# Designing an antibody against an Araneidae RNase H type-1 domain-containing protein

The target is an RNase H type-1 domain-containing protein from Araneidae, possibly a single domain of it.

Target sequence: MEIYTDGSAMDGRYGSGLVVLYYGQKIHSEMRRLEDYASVYQAELVAIHMALTWSLSLKEVTSINLYSDSRSALQALADPSNTSELVLEVKRIRELEIARRLVFLHWVKAHVGYLGNELADESAKEATKLNNVGGTWKKPRSRISKT

Starting Fv, with heavy chain (HC) and light chain (LC) each numbered sequentially: VH: QVQLQESGPGLVAPSQSLSITCTVSGFSLTYNSVNWVRQPPGKGLEWLGMIHASGSTSYNSALKSRLSISKDNSKSQVFLKMNSLHTDDTARYYCARTEKQSIDYWGQGTTVTVSS VL: DIVLTQSPASLSASVGETVTITCRASGNVINFLAWYQQKQGKSPQLLVYYANRLADGVPSRFSGSGSGTQYSLKINSLQPDDFGSYYCQHTIDGYTFGGGTKLEIK

Predicted structure:
Amino acid sequence: MEIYTDGSAMDGRYGSGLVVLYYGQKIHSEMRRLEDYASVYQAELVAIHMALTWSLSLKEVTSINLYSDSRSALQALADPSNTSELVLEVKRIRELEIARRLVFLHWVKAHVGYLGNELADESAKEATKLNNVGGTWKKPRSRISKT
Amino acid sequence: QVQLQESGPGLVAPSQSLSITCTVSGFSLTYNSVNWVRQPPGKGLEWLGMIHASGSTSYNSALKSRLSISKDNSKSQVFLKMNSLHTDDTARYYCARTEKQSIDYWGQGTTVTVSS
Amino acid sequence: DIVLTQSPASLSASVGETVTITCRASGNVINFLAWYQQKQGKSPQLLVYYANRLADGVPSRFSGSGSGTQYSLKINSLQPDDFGSYYCQHTIDGYTFGGGTKLEIK
């Protein structure tokens, strides 16, 4: 089972998207608009969090392969010293998944023909067009520190 | 034990909005998704949409322009709003939990009649 | 959107008989198909998930089968409590119910 995640920014709006493929067929997708003070980095992490949260509903799956085109998001998750609130939240949900099954996080190059990544990119872009923000997240530290 | 309970207005006039609250217990909205399903009198089940554990939403494409689903995790509540009601929207409305890619627990449903 | 077609729309049978209800999908649902029972005036209840797995507490006289676009629910040795309506549902990117099958006592 393969899960593709992406974050996007369009016209000052931010969106997170995910697509789940099983035997090449899309079986699930989610999209979520973030607050206008978010970042693409944050949108990428939220997309990974959404994917891992969804996969908790799976019982009969022994391994999950999650794909992101964000090196910075994947590096943040691999860094044991990264204690930002969003990164810690994604790490917490990942620990719940690891207790149940094998979880693999993969980097993929953006825009090189991976169907799942293209679908996740489209989902993240559509999320920027939603009228409602799908919950609240704290301002990114980079935006807070600009004063 | 898992429970879901719908609370709605009963009678609503055409062109107005419908609001229904689903109160859940025995599970967390942080980790579980909730569906909305309706059933017109003497007819079959129609999926309206769902709110995922993440807070993202999915909607029936035919009804998407009139629907809004939201939740409050701390109050264990899920909300359905439907705009521009017609008499054809008369139905029993259910909220129901997703588990194992299926709907494993259903509320009792609440009947909504759209009539002038 | 994947459309589900149930057949038959209604069925009369006697206690002790075996019946089969079918659900045809307009596209491959790769076993993401569930079956529900709804008794008169009650909420639906899950019978089968992932095409062939029984939900907790469901009697073994119920069984699901199929793959691809063709799925079936079989009820062996009908009991009085089994009469009601039955719905299939796929869970492929959005949820869709079949039109239902009403199972009536003969």

All structures and outcomes described here are computed predictions, not laboratory measurements.

## Mutant 1

Q: LC V29 grazes target Q25, and LC I92 rests against target I27. Good or bad for binding: LC V29I with LC I92F?

A: Very bad, by prediction. The mutant cannot be placed reliably on the target. Both side chains grow and may crowd their surroundings, but their effects cannot be separated here.

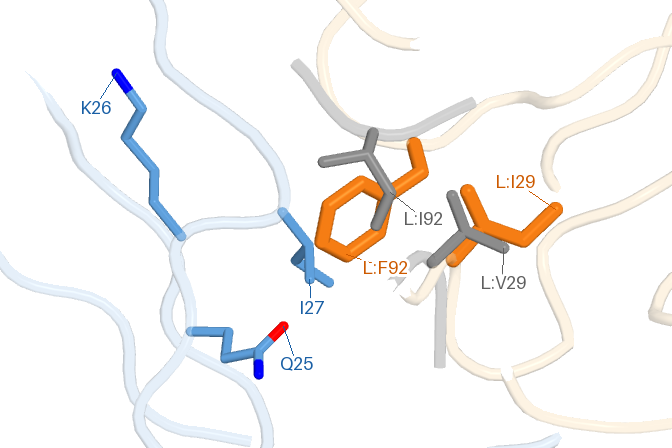
LC V29I and I92F near target Q25, K26 and I27, with old side chains gray, new ones orange and target residues blue. Only one of the repeated predictions is pictured each time, with dashes for its possible hydrogen bonds; the description keeps to bonds found in a majority of the models.

## Mutant 2

Q: HC S56 hydrogen-bonds to target E30, and LC R53 forms a salt bridge with target E60. Would you expect HC S56R with LC R53H to destabilise the complex?

A: Yes, it is likely much less stable. No dependable binding mode emerges, and either substitution could be responsible.

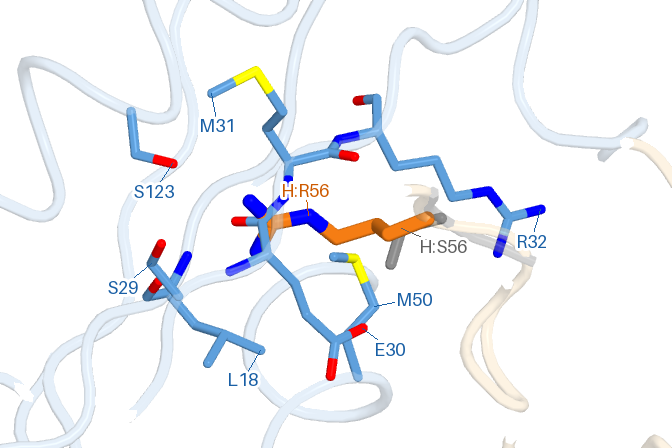
HC S56R, overlaid on the parent's pose, near target E30, M31 and R32.

## Mutant 3

Q: LC D93, in CDR-L3, forms a salt bridge with target K26, a backbone hydrogen bond with I27 and a hydrogen bond to S29. Would LC D93Y make the binder better?

A: Probably not; it looks far worse, and its placement is uncertain. Bulky, neutral tyrosine cannot keep the salt bridge and may disrupt the neighbouring hydrogen bonds.

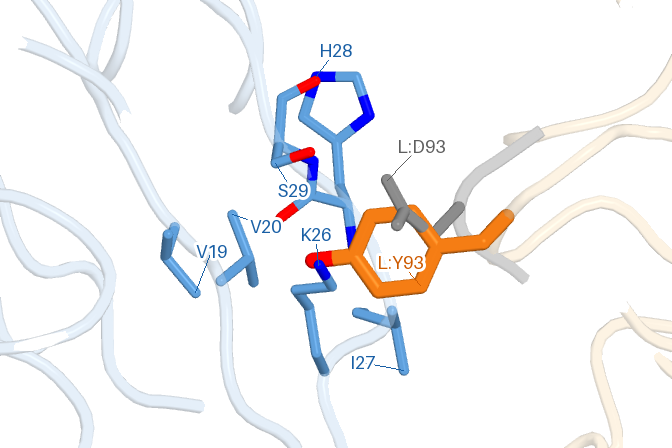
LC D93Y, overlaid on the parent's pose, near target K26, I27 and S29.

## Mutant 4

Q: LC R53, in CDR-L2, pairs with the negative charge of target E60. Good or bad for binding: LC R53Y?

A: Neither, as modelled, so the parent sequence stays. Tyrosine lies against target K59 instead, suggesting that the salt bridge is dispensable or that this contact offsets its loss.

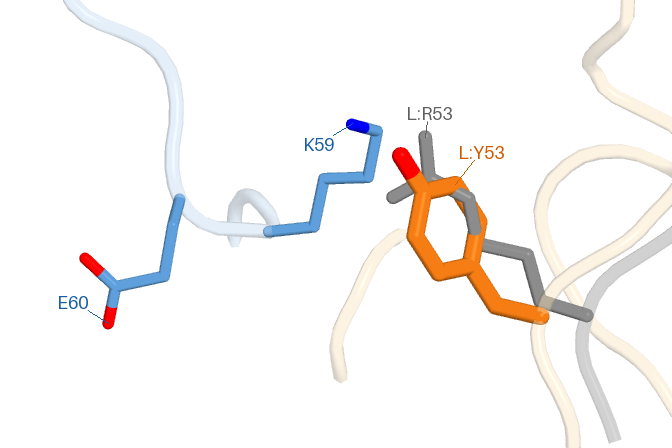
LC R53Y beside target K59 and E60.

## Mutant 5

Q: LC F32, in CDR-L1, sits against target Y22 and I27, while LC D93 bonds to target K26, I27 and S29. Would you expect LC F32I with LC D93Y to destabilise the complex?

A: Yes, probably severely, and no reliable arrangement is found. LC D93Y is already damaging alone, so this says little about LC F32I.

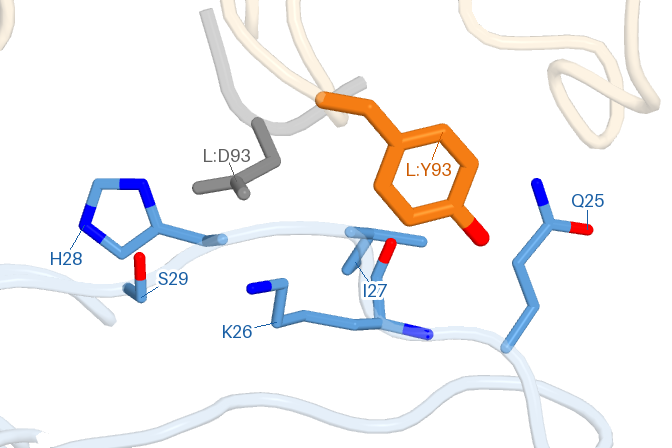
LC D93Y, superimposed on the parent's pose, beside target Q25 through S29.

## Mutant 6

Q: HC T30, in CDR-H1, brushes target T53, and LC R53 makes a salt bridge to target E60. Would HC T30R with LC R53N make the binder better?

A: Probably, yes, and both substitutions enter the parent sequence. HC R30 and LC N53 only skim target T53 and E60, respectively, while HC Q101 gains contact with target L58. The interface may settle differently, but neither substitution can be credited alone.

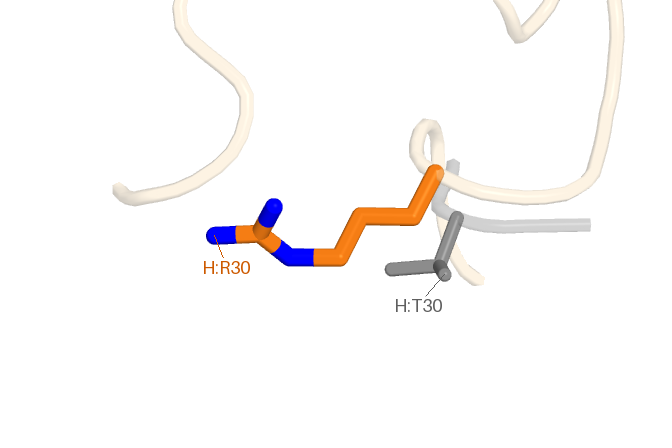
HC T30R, with no target residue near enough to draw.

## Mutant 7

Q: HC A53, in CDR-H2, only just reaches target T53. Good or bad for binding: HC A53G?

A: Good, by prediction, and it is carried forward. Glycine's own contact remains marginal, but HC S54 now rests on target T53 and gives up its hydrogen bond to target E30. LC Y50 gains contact with target K59, and LC D93 adds a hydrogen bond to the target's S29 backbone. Glycine's small size and flexibility may let the antibody seat more snugly.

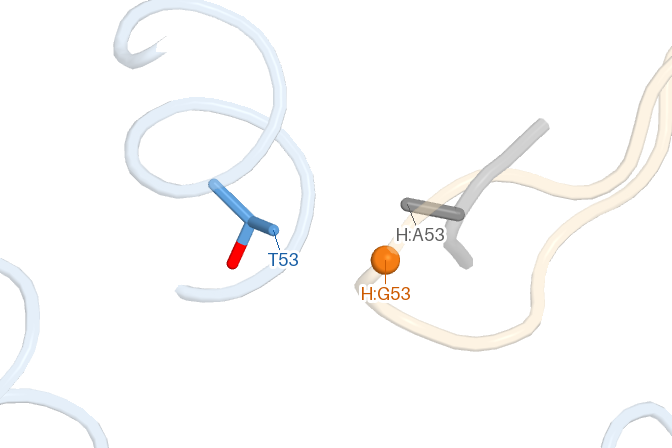
HC A53G beside target T53.

## Mutant 8

Q: HC H52 leans on target E30. LC Y50 lies along target K59 and E60 and hydrogen-bonds to the K59 backbone. Would you expect HC H52R with LC Y50Q to destabilise the complex?

A: Yes, it is likely greatly destabilised. HC R52 gains a salt bridge to target E30, but LC Q50 keeps only target E60, and HC S56 loses contact with target R32. These losses may outweigh the new charge pair, though neither substitution is tested alone.

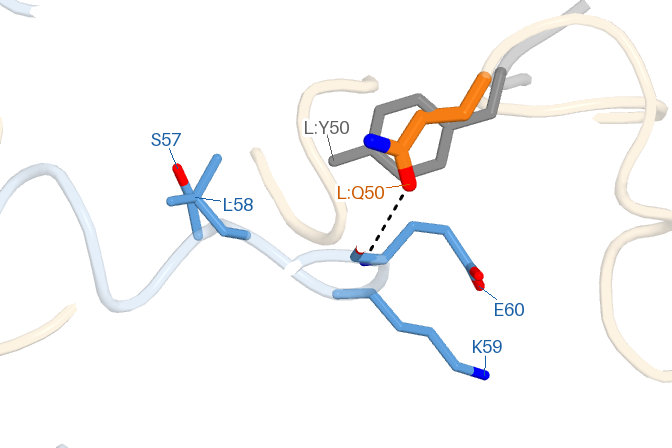
LC Y50Q near target S57 through E60.

## Mutant 9

Q: LC I92, in CDR-L3, makes a hydrophobic contact with target I27. Would LC I92F alone make the binder better?

A: Probably not; it looks far worse, with no trustworthy docking. The rigid ring may not fit where isoleucine does, which could also account for mutant 1.

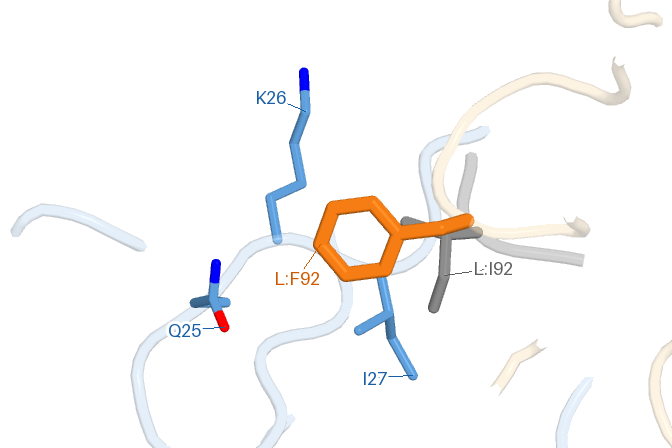
LC I92F near target Q25, K26 and I27.

## Mutant 10

Q: HC Y31 nestles among target L56, R92, I93 and L96 and hydrogen-bonds to R92. HC S54 contacts target M50 and T53, and its backbone bonds to target R32. Good or bad for binding: HC Y31D with HC S54V?

A: Predicted to be very bad, leaving the binding mode unresolved. Aspartate may suit the largely hydrophobic patch poorly, or branched valine may crowd its site.

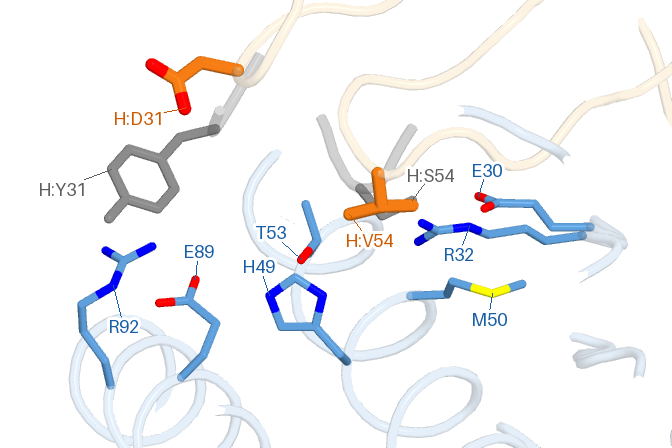
HC Y31D and S54V near target R32, M50, T53 and R92.

## Mutant 11

Q: HC S54, in CDR-H2, sits by target R32, M50 and T53. Would you expect HC S54W to destabilise the complex?

A: Yes, a large loss of stability is expected. The antibody finds no convincing position, perhaps because tryptophan is too large to fit against the target helix.

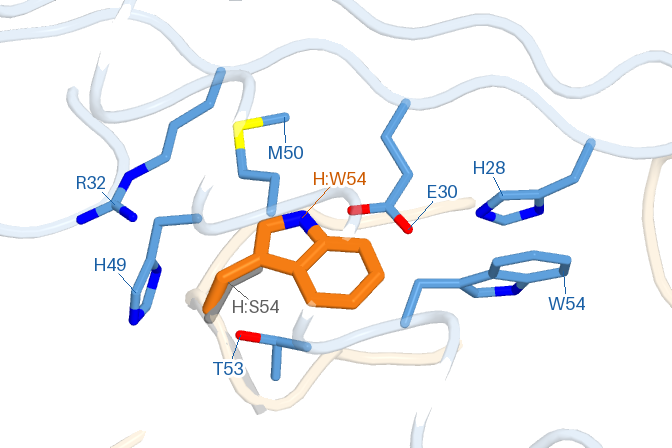
HC S54W, overlaid on the parent's pose, near target R32, M50, T53 and W54.

## Mutant 12

Q: HC S56, in CDR-H2, hydrogen-bonds to target E30 and touches target R32. Would HC S56R alone make the binder better?

A: Probably not; it looks much worse, and its contacts cannot be trusted. Arginine could in principle pair with target E30, but its bulk and repulsion from target R32 may prevail.

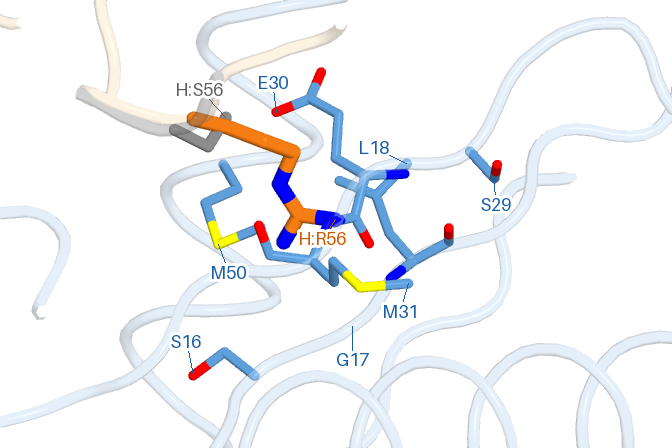
HC S56R, superimposed on the parent's pose, near target L18, E30 and M31.

## Mutant 13

Q: HC T98, in CDR-H3, grazes target S57, and framework residue LC Y49 grazes target K59. Good or bad for binding: HC T98E with LC Y49L?

A: Bad, as computed. Both new residues keep the same faint contacts, which leaves the decline unexplained.

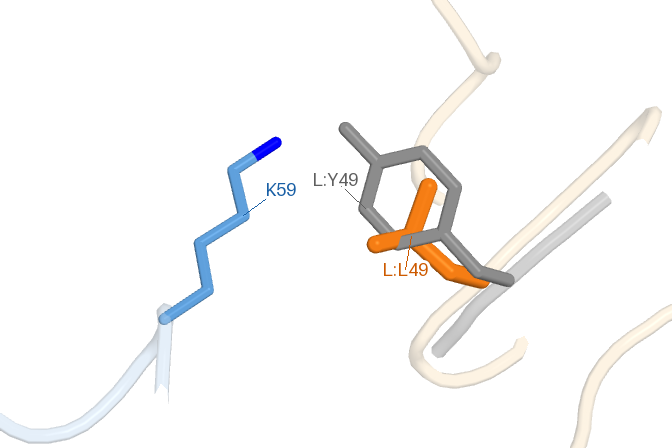
LC Y49L beside target K59.

## Mutant 14

Q: HC Y31, in CDR-H1, covers target L56, R92, I93 and L96, with a hydrogen bond to R92. Would you expect HC Y31L to destabilise the complex?

A: No, stability likely stays about the same, and the parent sequence is kept. Leucine retains only target L96, suggesting that a hydrophobic side chain suffices without the hydrogen bond.

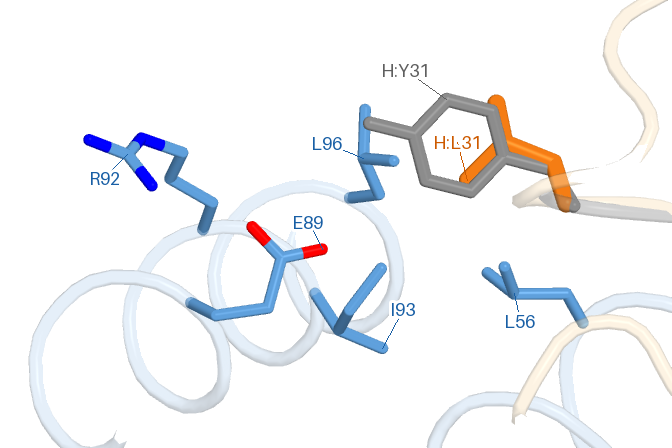
HC Y31L among target L56, R92, I93 and L96.

## Mutant 15

Q: LC Y49 brushes target K59, while LC Y50, in CDR-L2, contacts target K59 and E60 and bonds to the K59 backbone. Would LC Y49K with LC Y50S make the binder better?

A: Probably not; it looks far worse. LC K49 makes no lasting contact, LC S50 scarcely reaches target E60, and HC Q101 loses its backbone hydrogen bond with target S57. As in mutant 8, losing the LC Y50 ring is a plausible but unisolated cause.

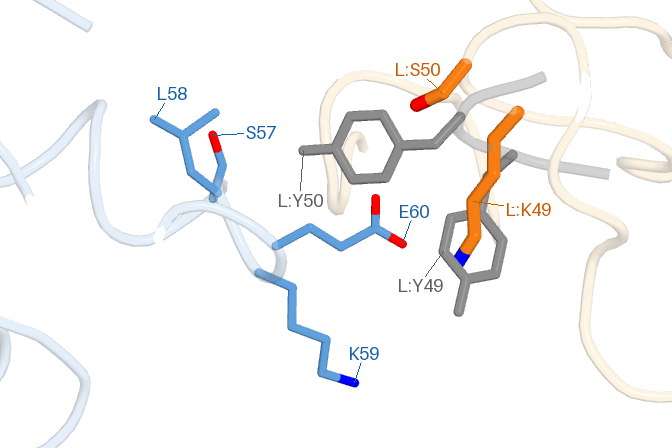
LC Y49K and Y50S near target S57 through E60.

## What this target wants

The best design is mutant 7, which carries HC T30R, HC A53G and LC R53N. It is predicted to be far better than the start, with a confidently modelled interface.

Final sequence: VH: QVQLQESGPGLVAPSQSLSITCTVSGFSLRYNSVNWVRQPPGKGLEWLGMIHGSGSTSYNSALKSRLSISKDNSKSQVFLKMNSLHTDDTARYYCARTEKQSIDYWGQGTTVTVSS VL: DIVLTQSPASLSASVGETVTITCRASGNVINFLAWYQQKQGKSPQLLVYYANNLADGVPSRFSGSGSGTQYSLKINSLQPDDFGSYYCQHTIDGYTFGGGTKLEIK

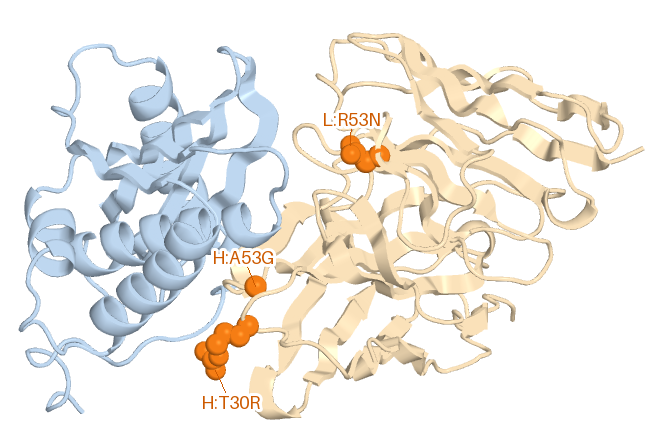
The final complex, with the target pale blue, the binder pale orange and side chains that differ from the start as orange spheres.

Along the target's Y22–S29 strands, the predictions favor aspartate at LC 93 for its salt bridge and hydrogen bonds, and isoleucine over phenylalanine at LC 92. LC I30 and F32 supply hydrophobic contacts to target Y22 and I27.

Near target E30, R32 and T53, they favor small CDR-H2 residues: HC G53, S54 and S56. HC 31 accepts either tyrosine or leucine against target L96.

Around target S57–E60, HC K100 and Q101 provide backbone hydrogen bonds, though neither is varied. Tyrosine appears worth keeping at LC 50, whereas the LC 53 salt bridge seems optional.

The predictions argue against bulky residues at HC 54 and 56, and against aromatic replacements at LC 92 and 93.